The surface that the binder covers is a patch of helix and loop on a Rothia toxin of the RelE/ParE family, a family whose members are typically held in check by a partner antitoxin. The patch mixes greasy side chains with charged ones, so a binder has to satisfy both. The binder here is a small helical protein of 89 residues. Every structure described is a computed model, and every verdict on binding comes from scoring a predicted interface, not from an experiment.

Target, the Rothia toxin: MLIEYLNEELRLLAEDSSYKPKRFHPNLVRAYRKKLDIIITAPNEQSLRSFKSLRLEKLQGDRDGQYSIRLDSQFRLILRFKRVEPHKVAVLIEIVDYH
Binder, starting design: SPIEEIIRLIRILYERKNYFILRAIAISIRNDMDPDEIKEFYEFANQGSGPGDEETEEILEKIVRLLQEIPDEGDREEIKRVIKELLAQ

Computed backbone of the complex, before any changes:
């Protein structure tokens, strides 16, 4: 799938090895990049749902139509999916604190 | 040698047009995935190419075993380089 970042921090975390914000532990950044690598290899959303270790969860309420992926015990990645012919796109929304 | 055997198996996967699986192998090395995660990830990648086949699964099981015998970072980088070059063709 292709990746779209809704904010610059998400792109910097993925693509800039010198970008190291203090609020994110290096282990979190490694987990984030690993999950991105997995999403990029996936042909579509349906295949990601079958990858049990990813723990992709559909959200409800204010985040209806969005999904979460666990990064560690504290943080989750929020994303959604769209189709931009002929491609399928994972839209990365934000990393949220989820105590 | 383990690295020569892995590279031979990678070329077989390339000849079979299993490009999705080759990307998964490179990703598993880059992320230092453990053996259980690698098995699930390769099964996922094999399904992404269509129905998995038994011969491809045997090749992947051999690669998982051989990767555990390669502690050298130089050899692991070489494997990733070979995959990158094959997929750029």
């Amino acid at each position: 799938m292709l990746i779209e970042y809704l904010n610059e921090e998400l792109r910097l975390l993925a693509e800039d090895s010198s970008y190291k914000p203090k609020r994110f532990h290096p282990n979190l950044v490694r987990a984030y990049r690993k999950k991105l690598d997995i999403i990029i290899t996936a042909p579509n959303e349906q295949s990601l749902r079958s990858f049990k270790s990813l723990r992709l969860e559909k959200l409800q309420g204010d985040r209806d139509g969005q999904y979460s992926i666990r990064l560690d015990s504290q943080f989750r990645l929020i994303l959604r999916f769209k189709r931009v012919e002929p491609h399928k796109v994972a839209v990365l929304i934000e990393i949220v604190d989820y105590h | 040698s383990p690295i020569e055997e892995i590279i031979r198996l990678i070329r077989i996967l390339y000849e079979r047009k299993n490009y999705f699986i080759l990307r998964a192998i490179a990703i598993s090395i880059r992320n230092d995935m453990d053996p259980d995660e690698i098995k699930e990830f390769y099964e996922f990648a094999n399904q992404g190419s269509g129905p998995g086949d038994e011969e491809t699964e045997e090749i992947l099981e051999k690669i998982v075993r051989l990767l555990q015998e390669i502690p050298d970072e130089g050899d692991r980088e070489e494997i990733k380089r070979v995959i990158k070059e094959l997929l750029a063709q």

In the starting model, two binder helices and the loop between them meet the target. From helix 2, F20 covers the target's T41, A42 and P43, I27 lies against D37 and T41, R30 forms a salt bridge with D37, and N31 touches K34 and hydrogen-bonds to D37. From the loop, M33 rests on K34 and I38. From helix 3, E37 pairs with K34, E40 touches F51 and hydrogen-bonds to K52 and S53, F41 covers I38 and F51, and F44 covers A42, S47 and F51. Each variant below changes two binder residues of the best design so far.

Q: In terms of binding, is the E37K+Q47N variant predicted to be an improvement or a regression over the best design so far, which is the starting design?
A: A regression is predicted. Both residues sit on helix 3. E37 had a salt bridge with the target's K34, while Q47 made only slight contact with S50. With both changed, the model finds no dependable placement for the binder. A likely reason is that K37 sets a positive charge against the positive K34. The starting design stays.

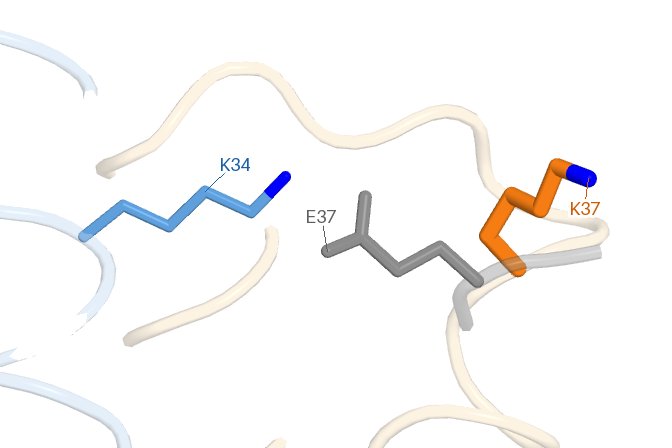
Close-up of E37K, with the variant laid onto the earlier design's pose and the target's K34 drawn; the old side chain is gray, the new one orange and the target's residue blue. Dashes in these pictures mark polar contacts in a single prediction; the discussion ignores those that don't recur across predictions.

Q: For binding to the target, is the I27R+F41V variant a predicted upgrade or a downgrade?
A: A predicted downgrade. I27, on helix 2, lay against the target's D37 and T41; F41, on helix 3, covered I38 and F51. The variant has no trustworthy pose, so its new contacts can't be read. V is much smaller than F, which probably leaves I38 and F51 less well covered, though I27R may share the blame. Neither change is kept.

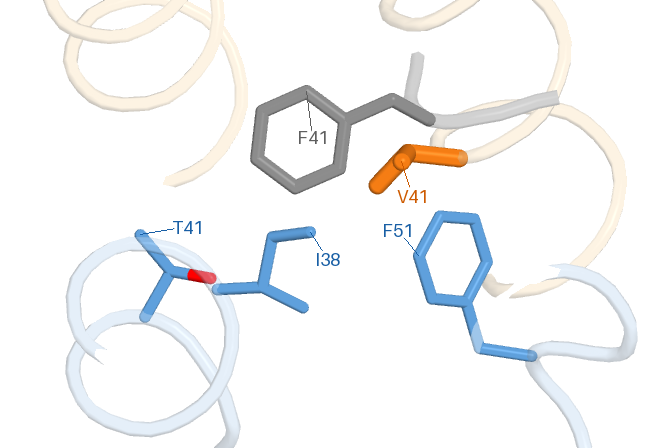
Close-up of F41V, with the variant laid onto the earlier design's pose and the target's I38, T41 and F51 drawn.

Q: When comparing with the best design so far, could you kindly tell me if the F20L+M33W version has improved predicted binding to the target?
A: No, predicted binding has declined. F20, on helix 2, covered the target's T41, A42 and P43, and M33, in the loop, rested on K34 and I38. The model no longer places the binder with confidence. W is far bulkier than M and may not fit where M33 sat, but the pair was tested together, so the cause stays open. The starting design still leads.

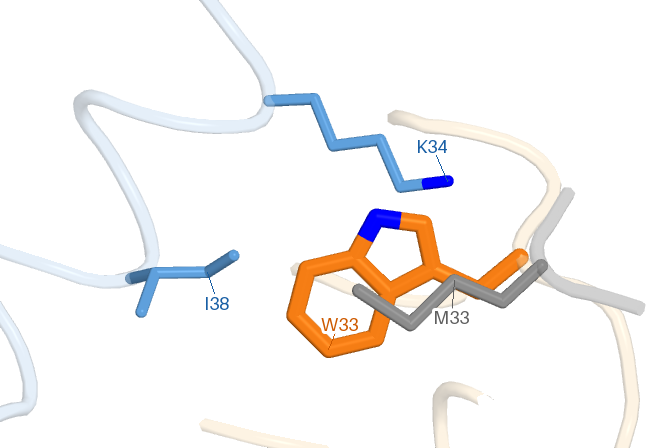
Close-up of M33W, with the target's K34 and I38 drawn.

Q: Hypothetically, would N31D+F44D make this binder worse at binding the target or better, as predicted?
A: Worse, by prediction. N31, on helix 2, touched the target's K34 and hydrogen-bonded to D37. F44, on helix 3, covered A42, S47 and F51. The variant loses its reliable pose. D44 swaps a large greasy ring for a small charged group, a poor match for F51, and that probably hurts; D31 also brings a negative charge near D37. Both changes are dropped.

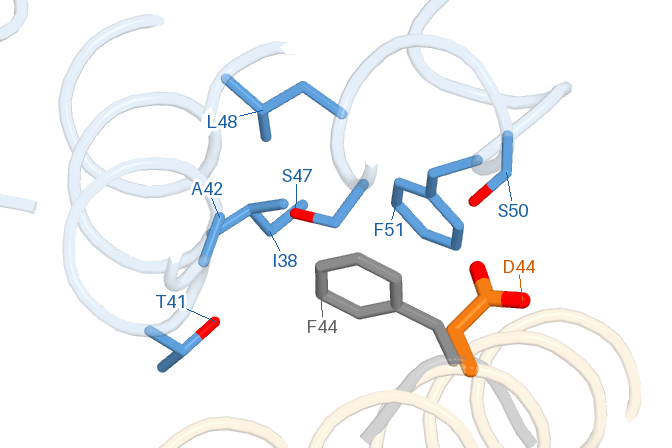
Close-up of F44D, with the variant laid onto the earlier design's pose and target residues including I38, A42, S47 and F51 drawn.

Q: Is the predicted interaction with the target likely to be reinforced by R30Y+F41Y?
A: No, it is likely undermined. R30, on helix 2, formed a salt bridge with the target's D37, and F41 covered I38 and F51 from helix 3. No confident arrangement remains in the model. Y30 carries no positive charge to answer D37, which is the likeliest reason, although F41Y could contribute. The starting design is kept again.

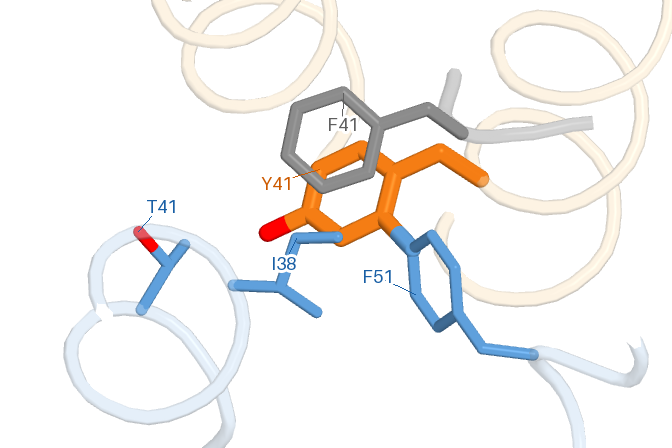
Close-up of F41Y, with the target's I38, T41 and F51 drawn.

Q: In terms of binding, is the N31H+F41L variant predicted to be an improvement or a regression over the best design so far?
A: A large improvement is predicted. H31 keeps the hydrogen bond to the target's D37 and the contact with K34, and adds R33. L41 still touches F51 but gives up I38. The wider reach of H31 may be what helps, since position 41 loses a contact, but the two changes aren't separated. Both are carried forward, so the best design so far now has H31 and L41.

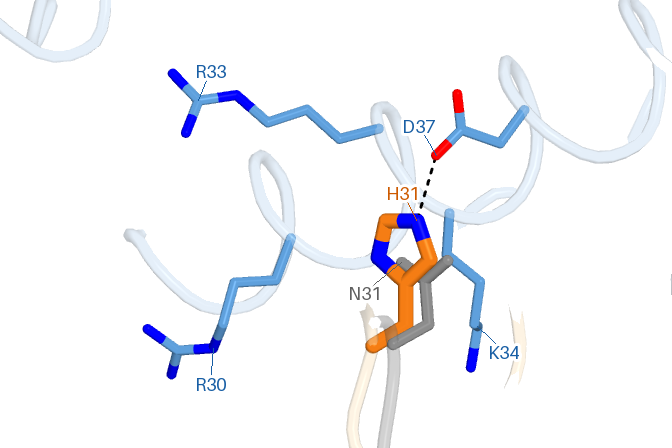
Close-up of N31H, with the target's R30, R33, K34 and D37 drawn.

Q: For binding to the target, is the E40W+L41Y variant a predicted upgrade or a downgrade?
A: A downgrade, and a large one by prediction. On helix 3, E40 touched the target's F51 and hydrogen-bonded to K52 and S53; W40 keeps only a faint contact with F51. Y41 does gain I38 and a hydrogen bond to T41, and M33 regains I38. Those gains don't make up the difference, probably because W can't replace the polar links that E40 made. Neither change is kept.

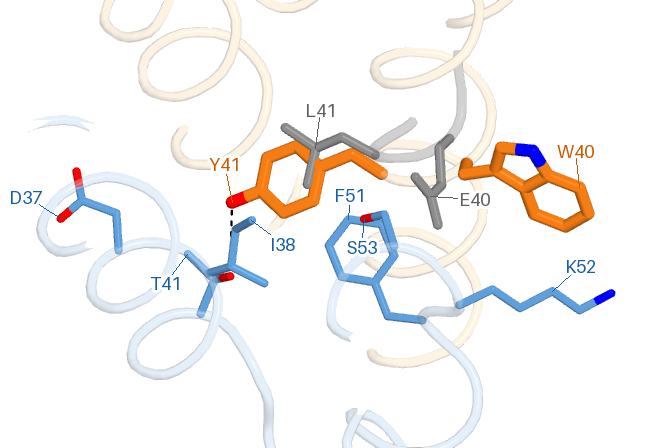
Close-up of E40W and L41Y, with target residues including I38, T41, F51, K52 and S53 drawn.

Q: When comparing with the best design so far, could you kindly tell me if the E40K+F44M version has improved predicted binding to the target?
A: No, predicted binding is on a par. K40 still touches the target's F51 but loses the hydrogen bonds to K52 and S53. M44 covers everything F44 did, namely A42, S47 and F51, and adds I38, T41 and L48. A loss at one position and a gain at the other may cancel out. With no clear gain, the design with H31 and L41 stays in front, still with E40 and F44.

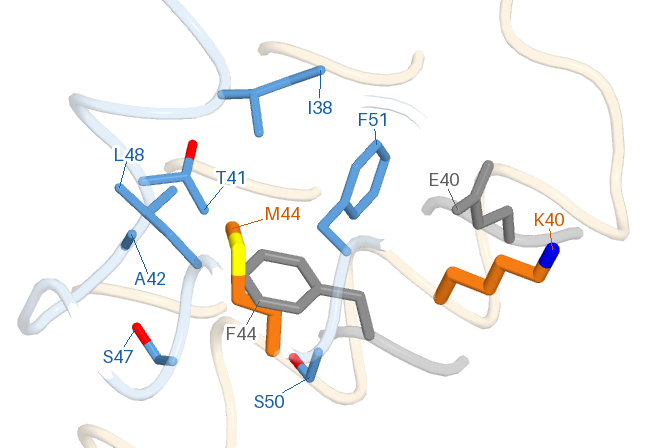
Close-up of F44M and E40K, with target residues including I38, T41, A42, S47 and F51 drawn.

Q: Hypothetically, would I27E+F44E make this binder worse at binding the target or better, as predicted?
A: Far worse, by prediction. I27 lay against the target's D37, and F44 covered A42, S47 and F51. The model can't place the variant dependably. E27 would put a negative charge beside the negative D37, and E44 a charge where a greasy group had been; either could plausibly cause the fall. Both are discarded.

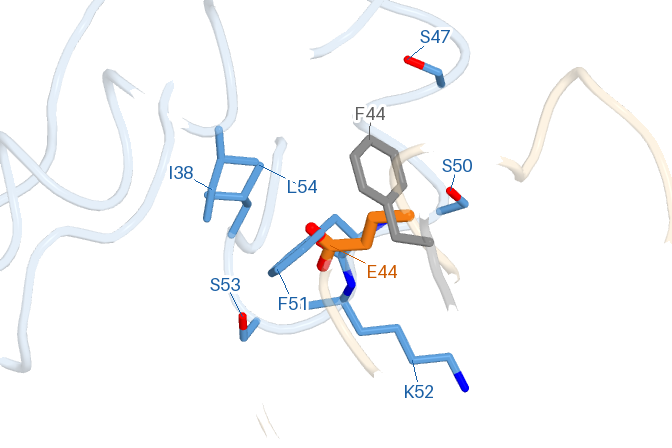
Close-up of F44E, with the variant laid onto the earlier design's pose and target residues including I38, S47, F51 and K52 drawn.

Q: Is the predicted interaction with the target likely to be reinforced by R30N+E40I?
A: No, it is likely undermined, and heavily. R30 held a salt bridge with the target's D37, while E40 touched F51 and hydrogen-bonded to K52 and S53. The variant has no credible pose. N30 has no charge and I40 can't hydrogen-bond through its side chain, so polar links are probably lost at both positions. The best design so far is unchanged.

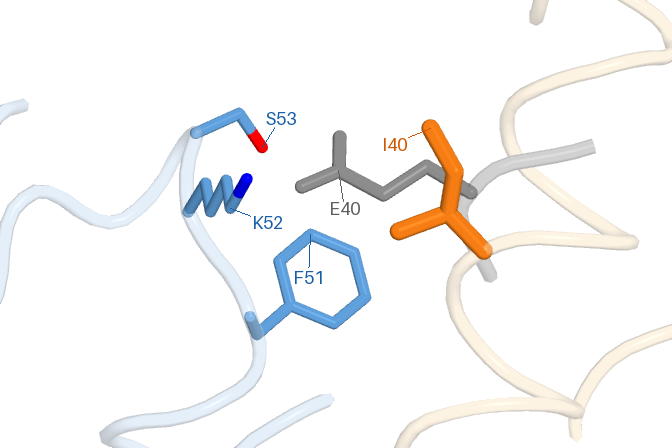
Close-up of E40I, with the variant laid onto the earlier design's pose and the target's F51, K52 and S53 drawn.

Q: In terms of binding, is the E37R+L41V variant predicted to be an improvement or a regression over the best design so far?
A: A large regression is predicted. E37 formed a salt bridge with the target's K34, and L41 covered F51. Again the model offers no firm placement. R37 would face K34 with a matching positive charge, the likeliest problem, while V41 is also smaller than L41. The two effects can't be told apart here. Neither change is kept.

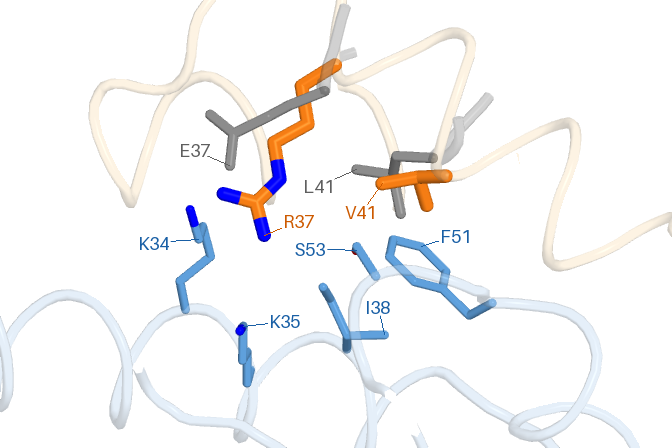
Close-up of E37R and L41V, with the variant laid onto the earlier design's pose and target residues including K34, I38 and F51 drawn.

Q: For binding to the target, is the E40Q+L41F variant a predicted upgrade or a downgrade?
A: A predicted upgrade. Q40 keeps its contact with the target's F51 and hydrogen-bonds to the backbone of S50 and K52. F41, the residue the starting design had, covers I38 and T41 as well as F51. M33 regains I38, and E37 now also touches F51 and hydrogen-bonds to S53. The larger ring at 41 probably covers more greasy surface, though E40Q came with it. Both are carried forward, joining H31.

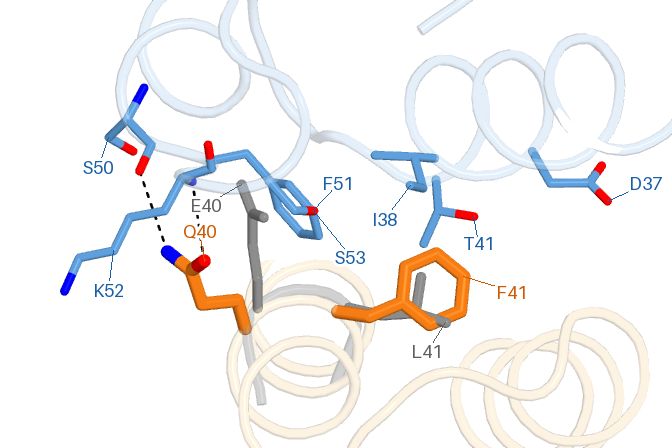
Close-up of E40Q and L41F, with the old binder laid onto the new pose and target residues including I38, T41, S50, F51 and K52 drawn.

Q: When comparing with the best design so far, could you kindly tell me if the Q40D+F41S version has improved predicted binding to the target?
A: No, predicted binding has declined by a large margin. Q40 touched the target's F51 and hydrogen-bonded to S50 and K52, while F41 covered I38, T41 and F51. The variant no longer has a dependable pose. S41 is small and polar, so it probably can't cover that greasy surface; D40 may add to the damage. Q40 and F41 remain.

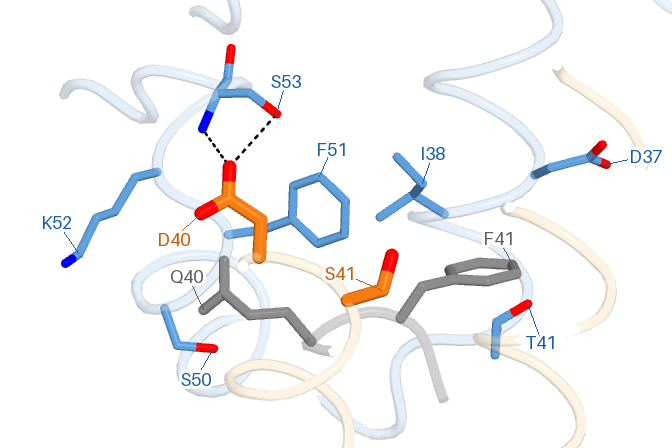
Close-up of Q40D and F41S, with target residues including I38, T41, S50, F51 and K52 drawn.

Q: Hypothetically, would F41Y+F44D make this binder worse at binding the target or better, as predicted?
A: Worse, by prediction. This time the model does place the binder, in a shifted pose. D44 gains a salt bridge with the target's K52 and hydrogen bonds to S50 and K52, but gives up I38, T41, A42, P43 and S47. Y41 loses T41, and M33 loses I38. The new polar links probably don't repay the greasy contact given up. Both changes are dropped.

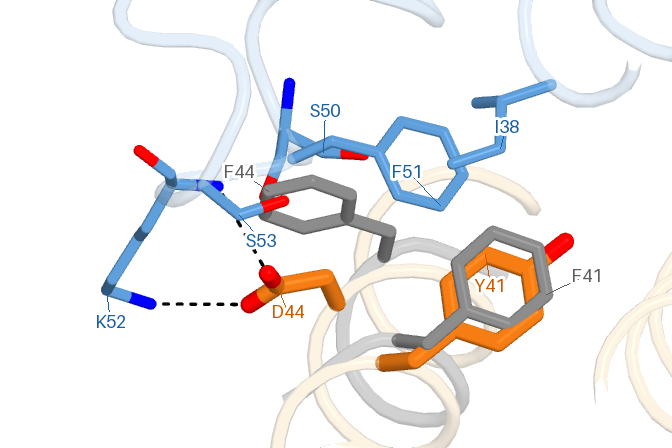
Close-up of F44D and F41Y, with the old binder laid onto the new pose and the target's I38, S50, F51, K52 and S53 drawn.

Q: Is the predicted interaction with the target likely to be reinforced by R30L+H31V?
A: No, it is likely undermined, and heavily. These neighbors on helix 2 both served the target's D37, R30 through a salt bridge and H31 through a hydrogen bond, with H31 also touching R33 and K34. No reliable pose survives. L and V are greasy and uncharged, so D37 is probably left without a polar partner from either position. R30 and H31 stay.

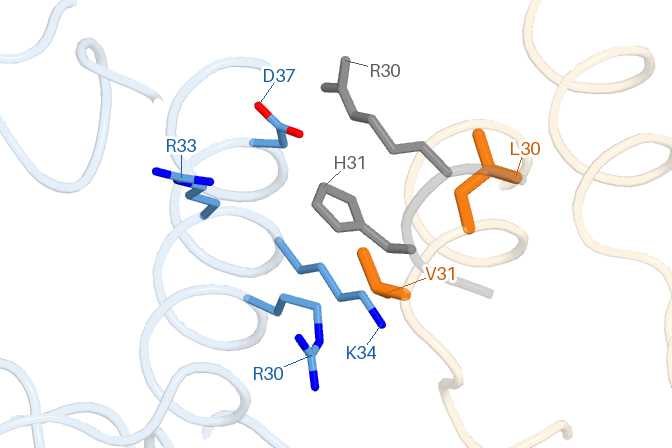
Close-up of H31V and R30L, with the target's R30, R33, K34 and D37 drawn.

Q: In terms of binding, is the R23Q+E37L variant predicted to be an improvement or a regression over the best design so far?
A: A large regression is predicted. R23, on helix 2, had no lasting contact with the target. E37 had several: a salt bridge with K34, a hydrogen bond to S53, and contact with F51. The variant's placement is unreliable. L37 can make neither the salt bridge nor the hydrogen bond, which probably matters more than R23Q. Neither change is kept.

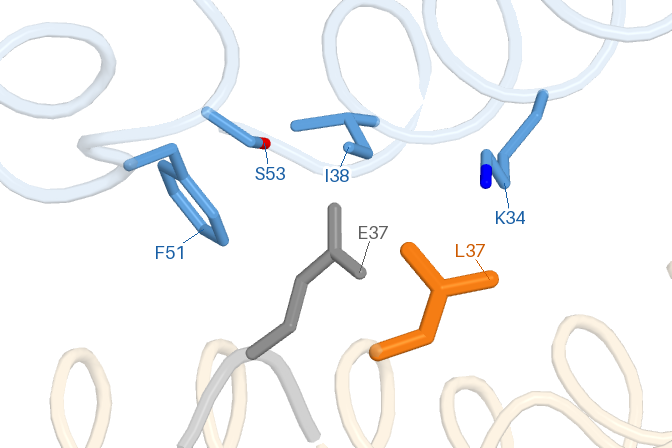
Close-up of E37L, with the target's K34, I38, F51 and S53 drawn.

Q: For binding to the target, is the E37Y+Q40V variant a predicted upgrade or a downgrade?
A: A downgrade, and a large one by prediction. E37 paired with the target's K34 and hydrogen-bonded to S53; Q40 hydrogen-bonded to S50 and K52; both touched F51. The model loses its confident pose. Y37 has no negative charge for K34, and V40 no polar group for the backbone, so both losses may count. The best design so far stands.

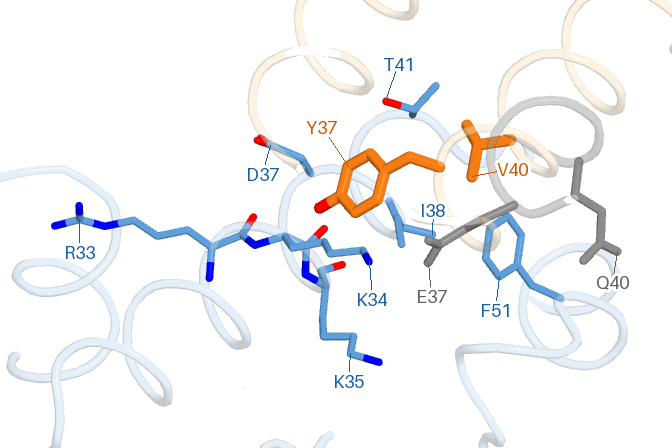
Close-up of E37Y and Q40V, with the variant laid onto the earlier design's pose and target residues including K34, D37, I38 and F51 drawn.

Q: When comparing with the best design so far, could you kindly tell me if the F44M+G48A version has improved predicted binding to the target?
A: Yes, predicted binding has improved. M44 keeps F44's contacts with the target's I38, T41, A42, S47 and F51, losing only P43. A48, one turn further along helix 3, picks up P43, which G48 didn't touch. The added methyl group of A48 may explain part of the gain, but the changes aren't separated. Both are carried forward, joining H31 and Q40.

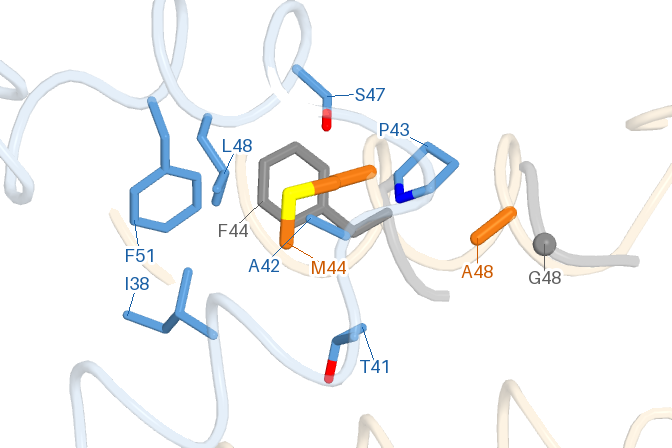
Close-up of F44M and G48A, with target residues including I38, T41, A42, P43, S47 and F51 drawn.

Q: Hypothetically, would Q40E+F41L make this binder worse at binding the target or better, as predicted?
A: Worse, by prediction. E40 still touches the target's F51 and hydrogen-bonds to K52, so little changes there. L41 keeps T41 and F51 but loses I38, and M33 loses both K34 and I38. The smaller greasy group at 41 is the likelier cause, though the pair was tested together. Neither change is kept.

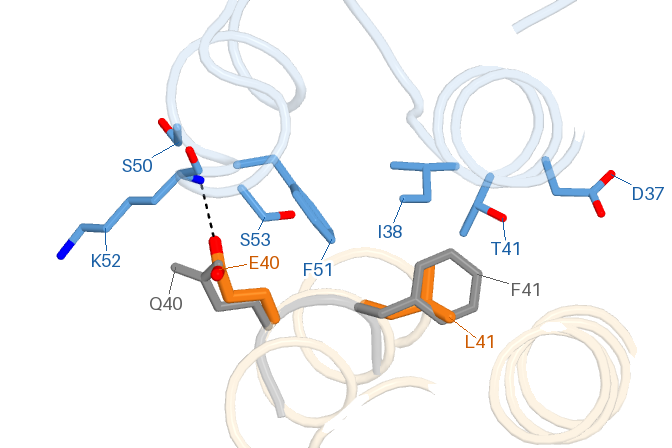
Close-up of Q40E and F41L, with target residues including I38, T41, S50, F51 and K52 drawn.

Q: Which design is the overall best, and how does it differ from the start?
A: It is the variant that added F44M+G48A. Against the starting design it carries N31H+E40Q+F44M+G48A, and its predicted binding is far better.
Binder, final design: SPIEEIIRLIRILYERKNYFILRAIAISIRHDMDPDEIKQFYEMANQASGPGDEETEEILEKIVRLLQEIPDEGDREEIKRVIKELLAQ

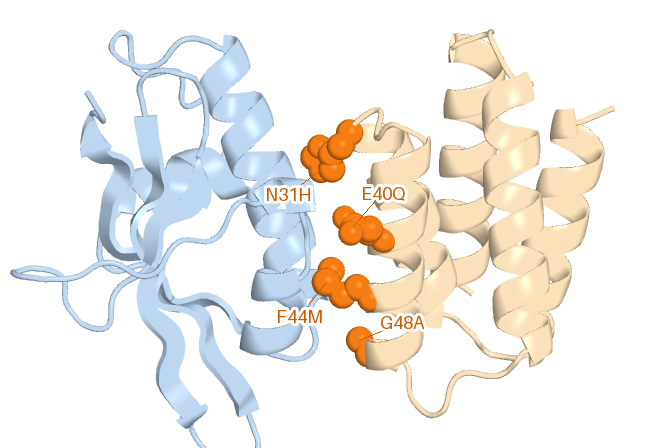
The whole final complex, with the target pale blue, the binder pale orange, and the side chains that differ from the start shown as orange spheres.

Q: What does this target want from a binder?
A: The predictions favor a binder that answers charge at the edges and covers grease in the middle. Toward the target's D37, they favor a positive R at 30 and a hydrogen-bonding H at 31; every replacement of R30 scores worse, as do D and V at 31, always alongside a second change. Toward K34, they favor a negative E at 37: K, R, L and Y all fare worse there.

Over I38, T41 and F51, they favor a large greasy residue at 41. F is in the best design, L appears in one improved variant but also in a weaker one, and V, Y and S never help. At 44 they favor M or F, with M slightly better supported, and they speak against D and E. Position 40 suits a side chain that can hydrogen-bond near K52. Q is in the best design and E is workable, K merely broke even in company with F44M, and W, I, V and D all sit in variants that lose. A small A at 48 appears to help by reaching P43.

At 20, 27 and 33, the F, I and M of the starting design were never bettered, though each was tested little. Since changes came in pairs, these are leanings of the model, and whether any of these designs truly binds remains unknown.